Side-chain replacements in a nanobody against an EthD family reductase

The target is an EthD family reductase: MYRLVAAYNHPEDPEKFLEHYRNVHSKLALKQQGIRNYEWGVCSTPDGSTPPHFLVAVCDWDSKEAMLADMASPEGQQGAADLENFAQAGVSFDFYEITKDI

The starting nanobody binder, numbered sequentially along its chain: QVQLQESGGGLVQPGGSLRLSCAASGFEFMLYDMYWVRQAPEKGLEWVSTIRLFTTITYYKDSVKGRFTVSRDNAKNTLYLQMNSLKPEDAAQYYCARPRYHYGLNYDFDYRGQGTQVTVSS

The predicted pose of the binder on its target:
Amino acid sequence: MYRLVAAYNHPEDPEKFLEHYRNVHSKLALKQQGIRNYEWGVCSTPDGSTPPHFLVAVCDWDSKEAMLADMASPEGQQGAADLENFAQAGVSFDFYEITKDI
Amino acid sequence: QVQLQESGGGLVQPGGSLRLSCAASGFEFMLYDMYWVRQAPEKGLEWVSTIRLFTTITYYKDSVKGRFTVSRDNAKNTLYLQMNSLKPEDAAQYYCARPRYHYGLNYDFDYRGQGTQVTVSS
């Protein structure tokens, strides 16, 4: 299993960001046939302080090769193109092969 | 180690053309937006063009729209800038730059190459 973690920076308008992410962007991700798991959440901290990022999304594929093929598909391209509609504050990506100890 | 190596600069006459290249290594090139920036003598860095990750979406400074074309070859980890109808005001050291975040609109970058010189004179 190959994983992407997408960490979105705090936007100027969090309500507008979340409205678009929930109603548009996340639904585009569900059209990507290579994705095996998709989850996301608005970040918080245990003490209520401001977290480093606003929202984190996690996507899994069967392999790195499956991820690259999915990103090259029309659905993957549409998902990437949508970033300009809400992610103006930036997003960082981490990719890794999952090591499962439990 | 992130490395960016620009090439293709030179001396051209007004109205001439150049094609710049930027060879990238030490990071997953296709996962980043990429920038072209330039610096004329005793001037600050000026943004020229952006090409988005994964797609062919491009943005240009108004003064170069219709004359410059940015492109990328993700299989070769190479960024290109085709510069047509060059003007004396385009003369500068040109740099490719990797943004601090994989995607963002702030033109904030953490790496650039050593640059390639473009000189426009009659």
């Amino acid at each position: 299993m190959y994983r992407l973690v997408a960490a979105y920076n705090h936007p100027e308008d969090p309500e507008k960001f979340l409205e678009h992410y929930r109603n548009v962007h996340s639904k585009l991700a569900l059209k990507q046939q290579g994705i095996r798991n998709y989850e996301w959440g608005v970040c918080s901290t245990p003490d209520g302080s401001t977290p480093p990022h606003f929202l984190v999304a996690v996507c899994d594929w069967d392999s790195k090769e499956a991820m690259l093929a999915d990103m090259a598909s029309p659905e993957g391209q549409q998902g990437a193109a949508d970033l300009e509609n809400f992610a103006q504050a930036g997003v960082s990506f981490d990719f890794y092969e999952i090591t499962k100890d439990i | 180690q992130v490395q960016l190596q620009e090439s293709g600069g030179g001396l051209v006459q007004p109205g001439g053309s150049l094609r710049l290249s930027c060879a990238a290594s030490g990071f997953e090139f296709m996962l980043y937006d990429m920038y072209w920036v330039r610096q004329a003598p005793e001037k600050g860095l000026e943004w020229v063009s952006t090409i988005r990750l994964f797609t062919t979406i491009t943005y240009y400074k108004d003064s170069v729209k219709g004359r410059f074309t940015v492109s990328r070859d993700n299989a070769k980890n190479t960024l290109y800038l085709q510069m047509n109808s060059l003007k004396p005001e385009d003369a500068a050291q040109y740099y490719c730059a990797r943004p601090r975040y994989h995607y963002g609109l702030n033109y904030d970058f953490d790496y650039r190459g050593q640059g390639t010189q473009v000189t426009v004179s009659s």

All structures and binding outcomes described here are computed, not measured.

Step 1. The predicted verdict on H102->Y and Y103->F, both in the binder's CDR3 loop, is that binding worsens. One replacement enlarges an aromatic ring and the other removes a hydroxyl. Neither the starting design nor the variant can be placed reliably on the target, so contacts cannot explain the difference. The starting design remains the current lead.

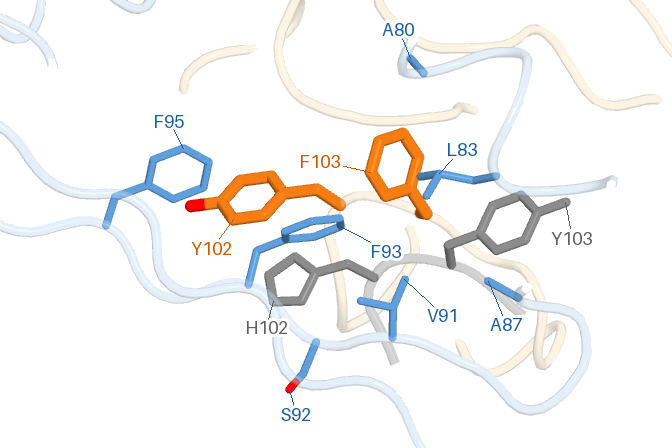
Binder replacements H102->Y and Y103->F with target L83, V91, F93 and F95, showing old side chains in gray, new ones in orange and target residues in blue. Throughout, dashed lines are the polar contacts of just the one model drawn; some don't hold up in repeat predictions, and the text doesn't count them.

Step 2. Between the current lead and a variant with L53->E and Y59->R in CDR2, neither is predicted to be the better binder. Two uncharged side chains become charged, but the binder's placement stays uncertain, leaving no contacts to interpret. Neither replacement is kept.

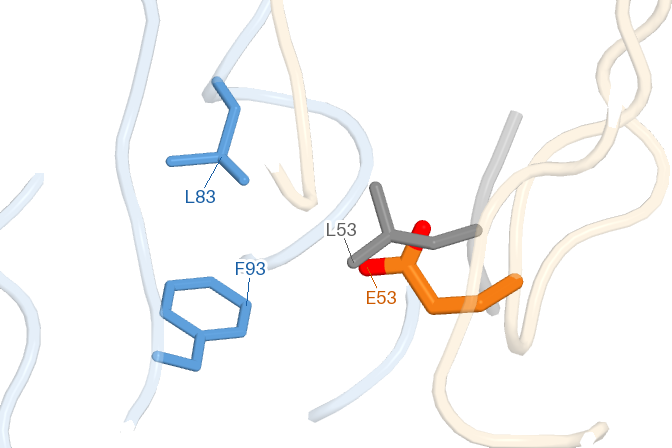
Binder replacement L53->E with target L83 and F93.

Step 3. For the variant with Y101->E and L105->P in CDR3, predicted affinity is higher than for the current lead. The binder now takes a defined position, with P105 resting against target loop residues Q88 and A89, and E101 just brushing target N9, V91 and S92. Proline restricts the backbone and may hold CDR3 in a suitable shape, although the two replacements cannot be credited separately. This variant becomes the current lead.

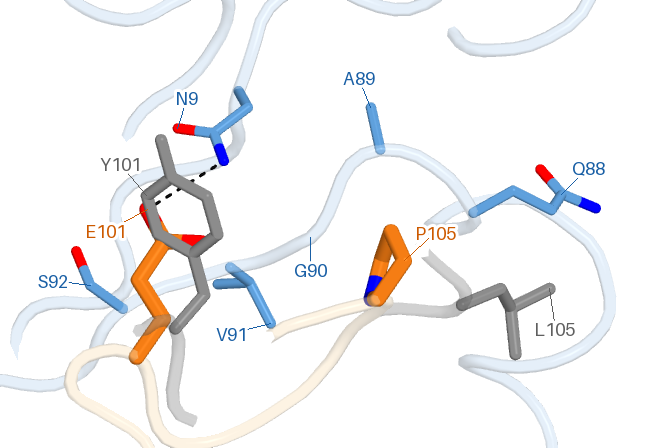
Binder replacements Y101->E and L105->P with target N9, Q88, A89, V91 and S92.

Step 4. Basically, F54->Y in CDR2 with Y103->W in CDR3 pushes predicted binding downward. Binder Y103 lies against target L83, E84, A87 and V91, and hydrogen-bonds to E84 and to the backbone of L83 and E84. Tryptophan keeps the packing and a backbone-to-backbone bond with target V91, but loses those other hydrogen bonds, a plausible cost. At binder position 54, tyrosine stays on target M71 and trades A80 for Q77. The current lead stands.

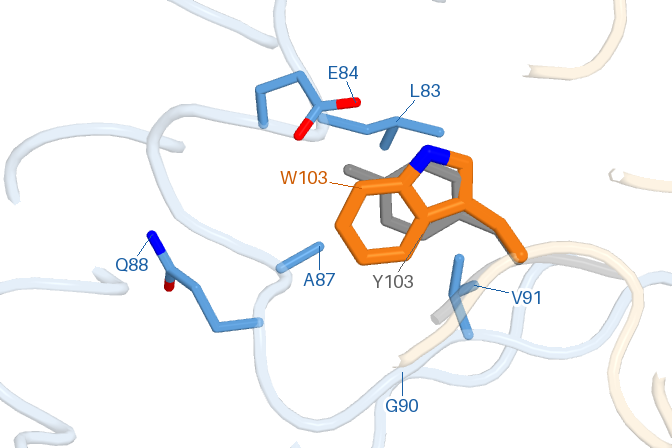
Binder replacement Y103->W with target L83, E84, A87 and V91.

Step 5. As a result of R52->H and F54->I in CDR2, computed affinity roughly holds. Binder R52 forms a salt bridge with target E84, whereas the shorter histidine sits against target A80. Binder I57 also loses its contact with E84, and binder Y103 a hydrogen bond to it. Meanwhile the new isoleucine keeps target M71 and A80 and adds Q77, which binder T55 now meets too. The gains may offset the losses, and the pair is not carried forward.

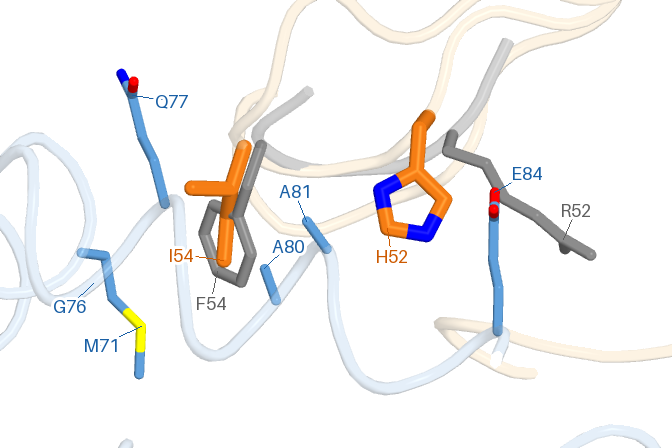
Binder replacements R52->H and F54->I with target M71, Q77, A80 and E84.

Step 6. When it comes to Y103->F and G104->T in CDR3, modelled binding gets worse. Phenylalanine lacks the hydroxyl that binder Y103 offers to the target around L83 and E84. Threonine adds a branched side chain where binder G104 only grazes target G90, and it permits fewer backbone shapes. Either could explain why the variant has no dependable placement, and both are dropped.

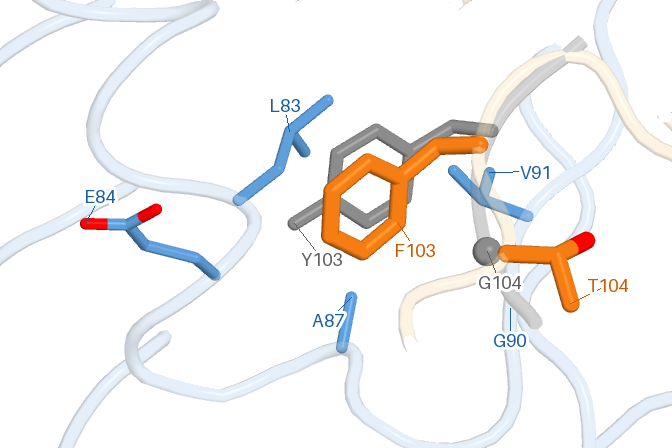
Binder replacements Y103->F and G104->T with target L83, E84, G90 and V91.

Step 7. For M30->V in CDR1 with Y103->F in CDR3, the computed verdict is weaker binding. Binder M30 reaches L68 and M71 on a target helix, which the shorter valine may struggle to do. The variant's position on the target is again uncertain. Sharing Y103->F with the previous step casts suspicion on the missing hydroxyl, though neither step isolates it. The current lead is unchanged.

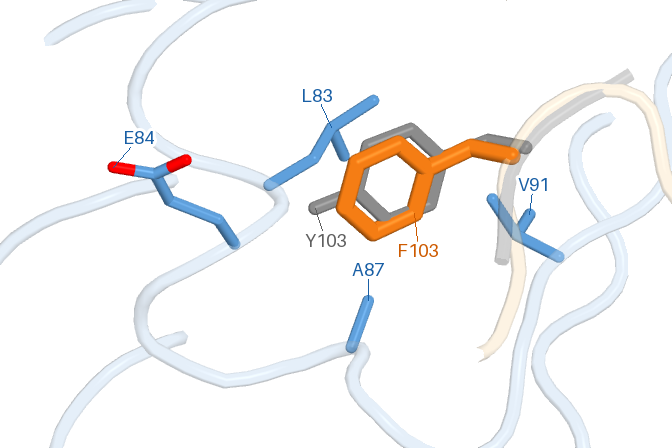
Binder replacement Y103->F with target L83, E84, A87 and V91.

Step 8. Of the current lead and a variant with T55->M in CDR2 and P105->L in CDR3, the better predicted binder is the current lead. Binder T55 fits against target helix residues A80 and A81, where a long methionine may lack room. Restoring leucine removes the binder proline beside target Q88 and A89. No clear binding arrangement survives, consistent with a shaping role for proline, although methionine may share the blame.

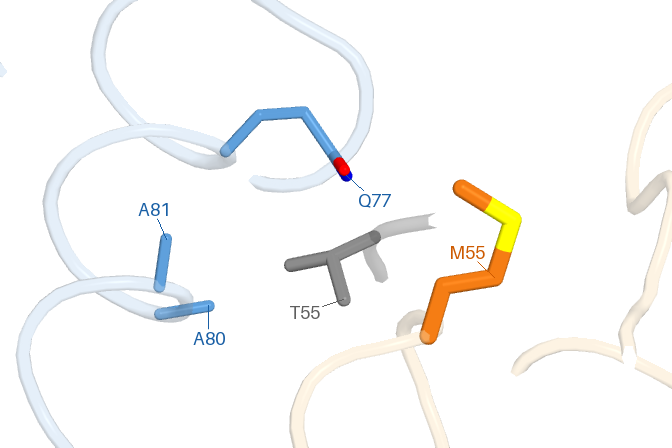
Binder replacement T55->M with target Q77, A80 and A81.

Step 9. With I57->H in CDR2 and G104->H in CDR3, expected affinity is lower than for the current lead. Binder position 57 shifts from target E84 to A81, while H104 only skims target A89 and G90. Elsewhere, binder T55 leaves target A80 and A81 for Q77, and binder E28 loses target K64. The rings seem to disturb existing contacts while adding little, and neither is kept.

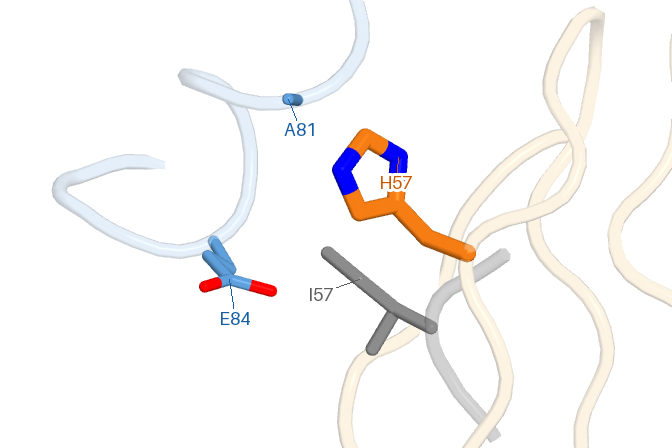
Binder replacement I57->H with target A81 and E84.

Step 10. In short, I57->T in CDR2 with E101->Y in CDR3 moves computed binding down. Binder I57 leans on target E84, but the smaller threonine finds no lasting contact. Tyrosine at 101 makes the same faint contacts with target N9, V91 and S92 as glutamate. The cost may be partly indirect, since binder Y103 loses a hydrogen bond to target E84 and binder E28 parts from target K64. The current lead stays.

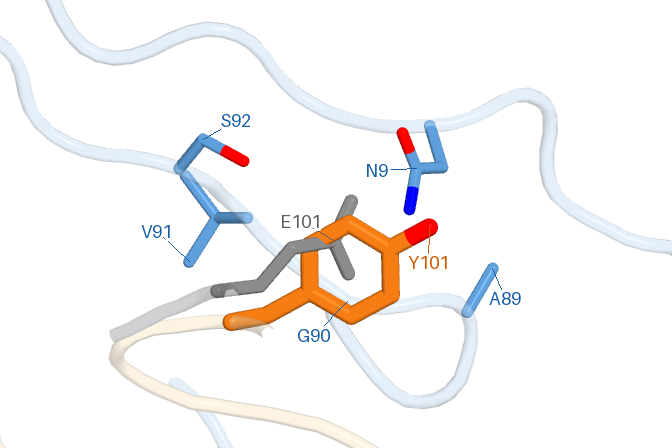
Binder replacement E101->Y with target N9, V91 and S92.

Step 11. As a result of L31->I in CDR1 and H102->N in CDR3, predicted affinity increases. Isoleucine covers target F95 just as leucine does. Asparagine keeps histidine's hydrogen bond to the backbone of target F93, but lies against S92 and F93 instead of F93 and F95. A compact polar side chain may suit this strand better, though the altered branching at binder position 31 could also matter. Binder P105 loosens its contact with target A89, yet both replacements enter the current lead.

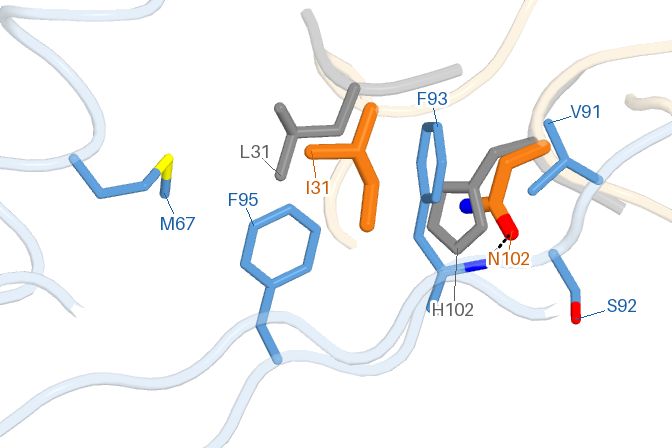
Binder replacements L31->I and H102->N with target S92, F93 and F95.

Step 12. Now, with N102->Q and P105->L in CDR3, predicted binding gets far worse. Glutamine retains the contacts with target S92 and F93, including the hydrogen bond. Leucine settles against target Q88, where proline lightly touches Q88, A89 and G90. These contacts do not explain so large a drop. Strain from the longer amide or a more flexible loop is possible, and the variant is set aside.

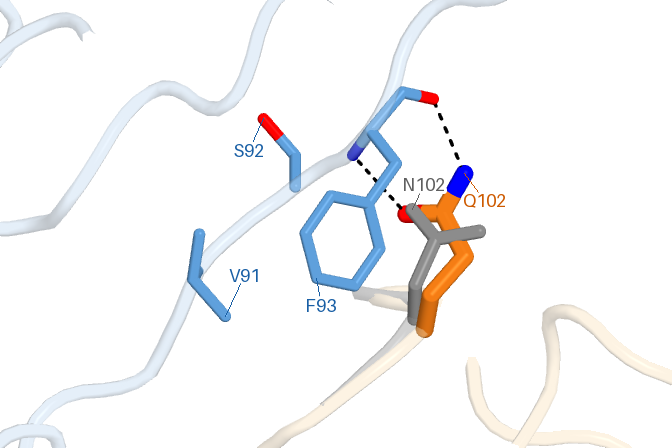
Binder replacement N102->Q with target V91, S92 and F93.

Step 13. The modelled verdict on E101->H and N102->H in CDR3 is poorer binding. In the current lead, binder E101 hydrogen-bonds to target N9. H101 bonds to both N9 and S92, and H102 adds a backbone-to-backbone bond with target V91. However, binder Y103 loses a hydrogen bond to target E84, which may outweigh these gains. New bonds at the replaced positions do not guarantee a better design, and the current lead is retained.

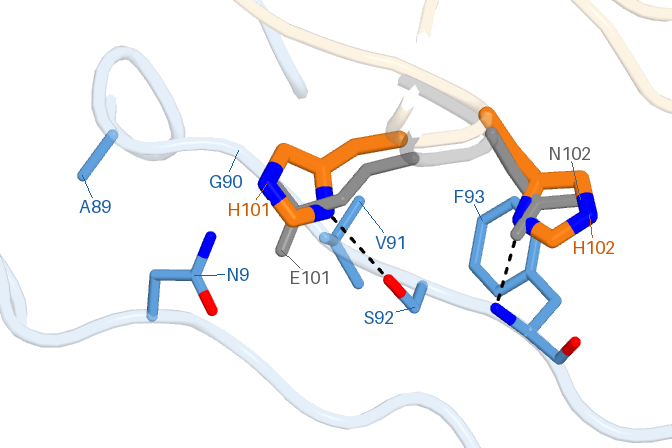
Binder replacements E101->H and N102->H with target N9, V91, S92 and F93.

Step 14. Between the current lead and a variant with F29->L in CDR1 and L53->T in CDR2, the better predicted binder is the variant, by a wide margin. Binder position 29 has no stable target contact with either side chain, and T53 touches target F93 more lightly than leucine does. The gains appear elsewhere: binder F54 leaves target A80 and reaches F93 and F95, while binder P105 regains target A89. The smaller side chains may let the loops settle so that F54 meets those aromatic rings, though their separate roles are unknown. Both replacements join the current lead.

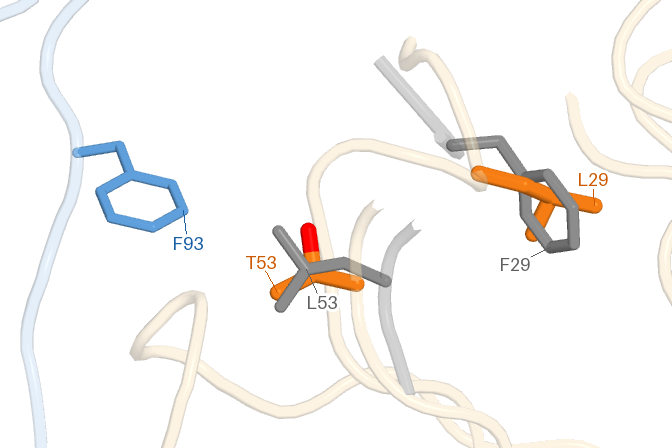
Binder replacements F29->L and L53->T with target F93.

Step 15. For the variant with N102->Y and Y103->F in CDR3, computed affinity is far lower than for the current lead. Y102 lies on target F93 and F95 but lacks asparagine's bond to the F93 backbone. F103 still meets target L83, E84 and V91, yet loses A87 and the hydrogen bonds to E84 and V91. Binder F54 also gives up target F93 and its bond to Q77, and binder Y59 comes off target E84. Ring packing apparently cannot substitute for this polar network, and the pair is discarded.

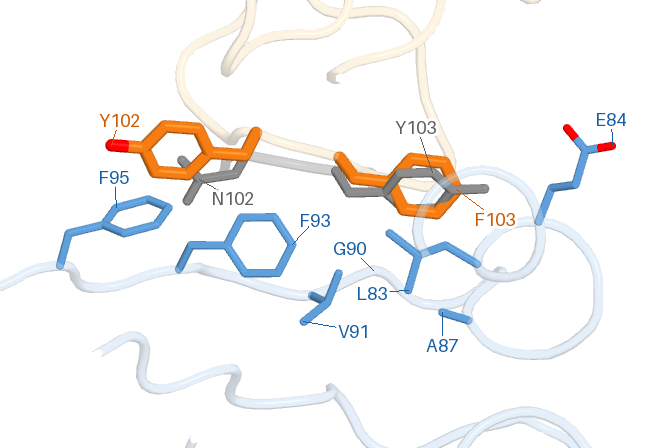
Binder replacements N102->Y and Y103->F with target L83, E84, V91, F93 and F95.

Step 16. Put simply, F54->W in CDR2 with Y103->N in CDR3 pushes predicted binding sharply downward. Binder F54 nestles among target M71, F93 and F95, where tryptophan may be too bulky. Asparagine is probably too short to reproduce the way binder Y103 spans target L83, E84, A87 and V91. The variant cannot be positioned with any certainty, so both explanations are tentative, and the current lead stands.

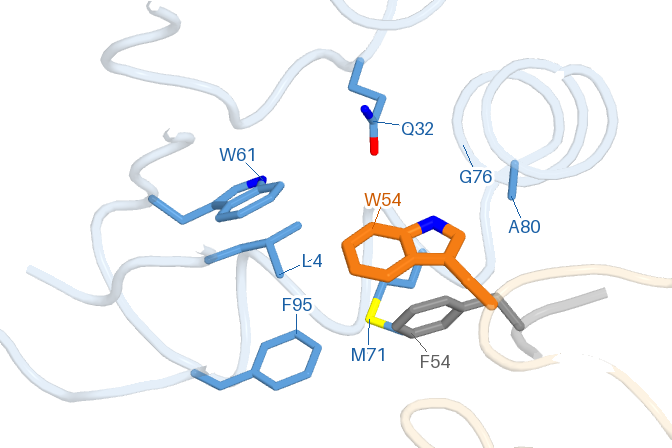
Binder replacement F54->W with target M71, A80 and F95.

The best design overall is the one from step 14, predicted to bind far better than the start and with a confidently modelled interface. It carries F29->L, L31->I, L53->T, Y101->E, H102->N and L105->P: QVQLQESGGGLVQPGGSLRLSCAASGFELMIYDMYWVRQAPEKGLEWVSTIRTFTTITYYKDSVKGRFTVSRDNAKNTLYLQMNSLKPEDAAQYYCARPRENYGPNYDFDYRGQGTQVTVSS

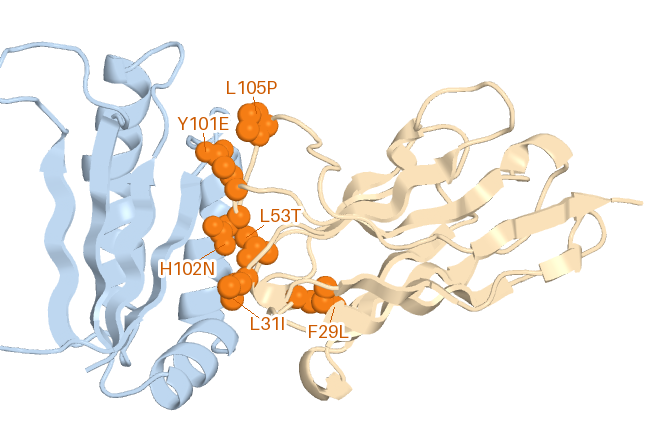
The whole final complex, with the target in pale blue, the binder in pale orange and side chains that differ from the start as orange spheres.

For this target, the predictions favor a CDR3 that combines packing with well-placed hydrogen bonds. They favor tyrosine at binder position 103, lying across target L83, E84, A87 and V91 and bonding to E84 and V91. Around it they prefer a compact asparagine at 102 for the target F93 backbone, glutamate at 101 for target N9, and proline at 105 against target Q88 and A89.

The favored design covers the target's hydrophobic patch with binder F54 on M71, F93 and F95, binder I31 on F95 and binder M30 on L68, alongside smaller residues at binder positions 29 and 53. Binder T55 and I57 fit against target A80 and A81. Binder E28 pairs with the charge of target K64, and binder R52 and Y59 engage target E84, although an earlier variant lacking the R52 salt bridge fares about as well as its parent.

Because replacements come in pairs throughout, each single-position preference is an inference. Taken together, the predictions argue against replacing binder Y103, removing P105, enlarging positions 102 or 104, or putting a ring larger than phenylalanine at 54.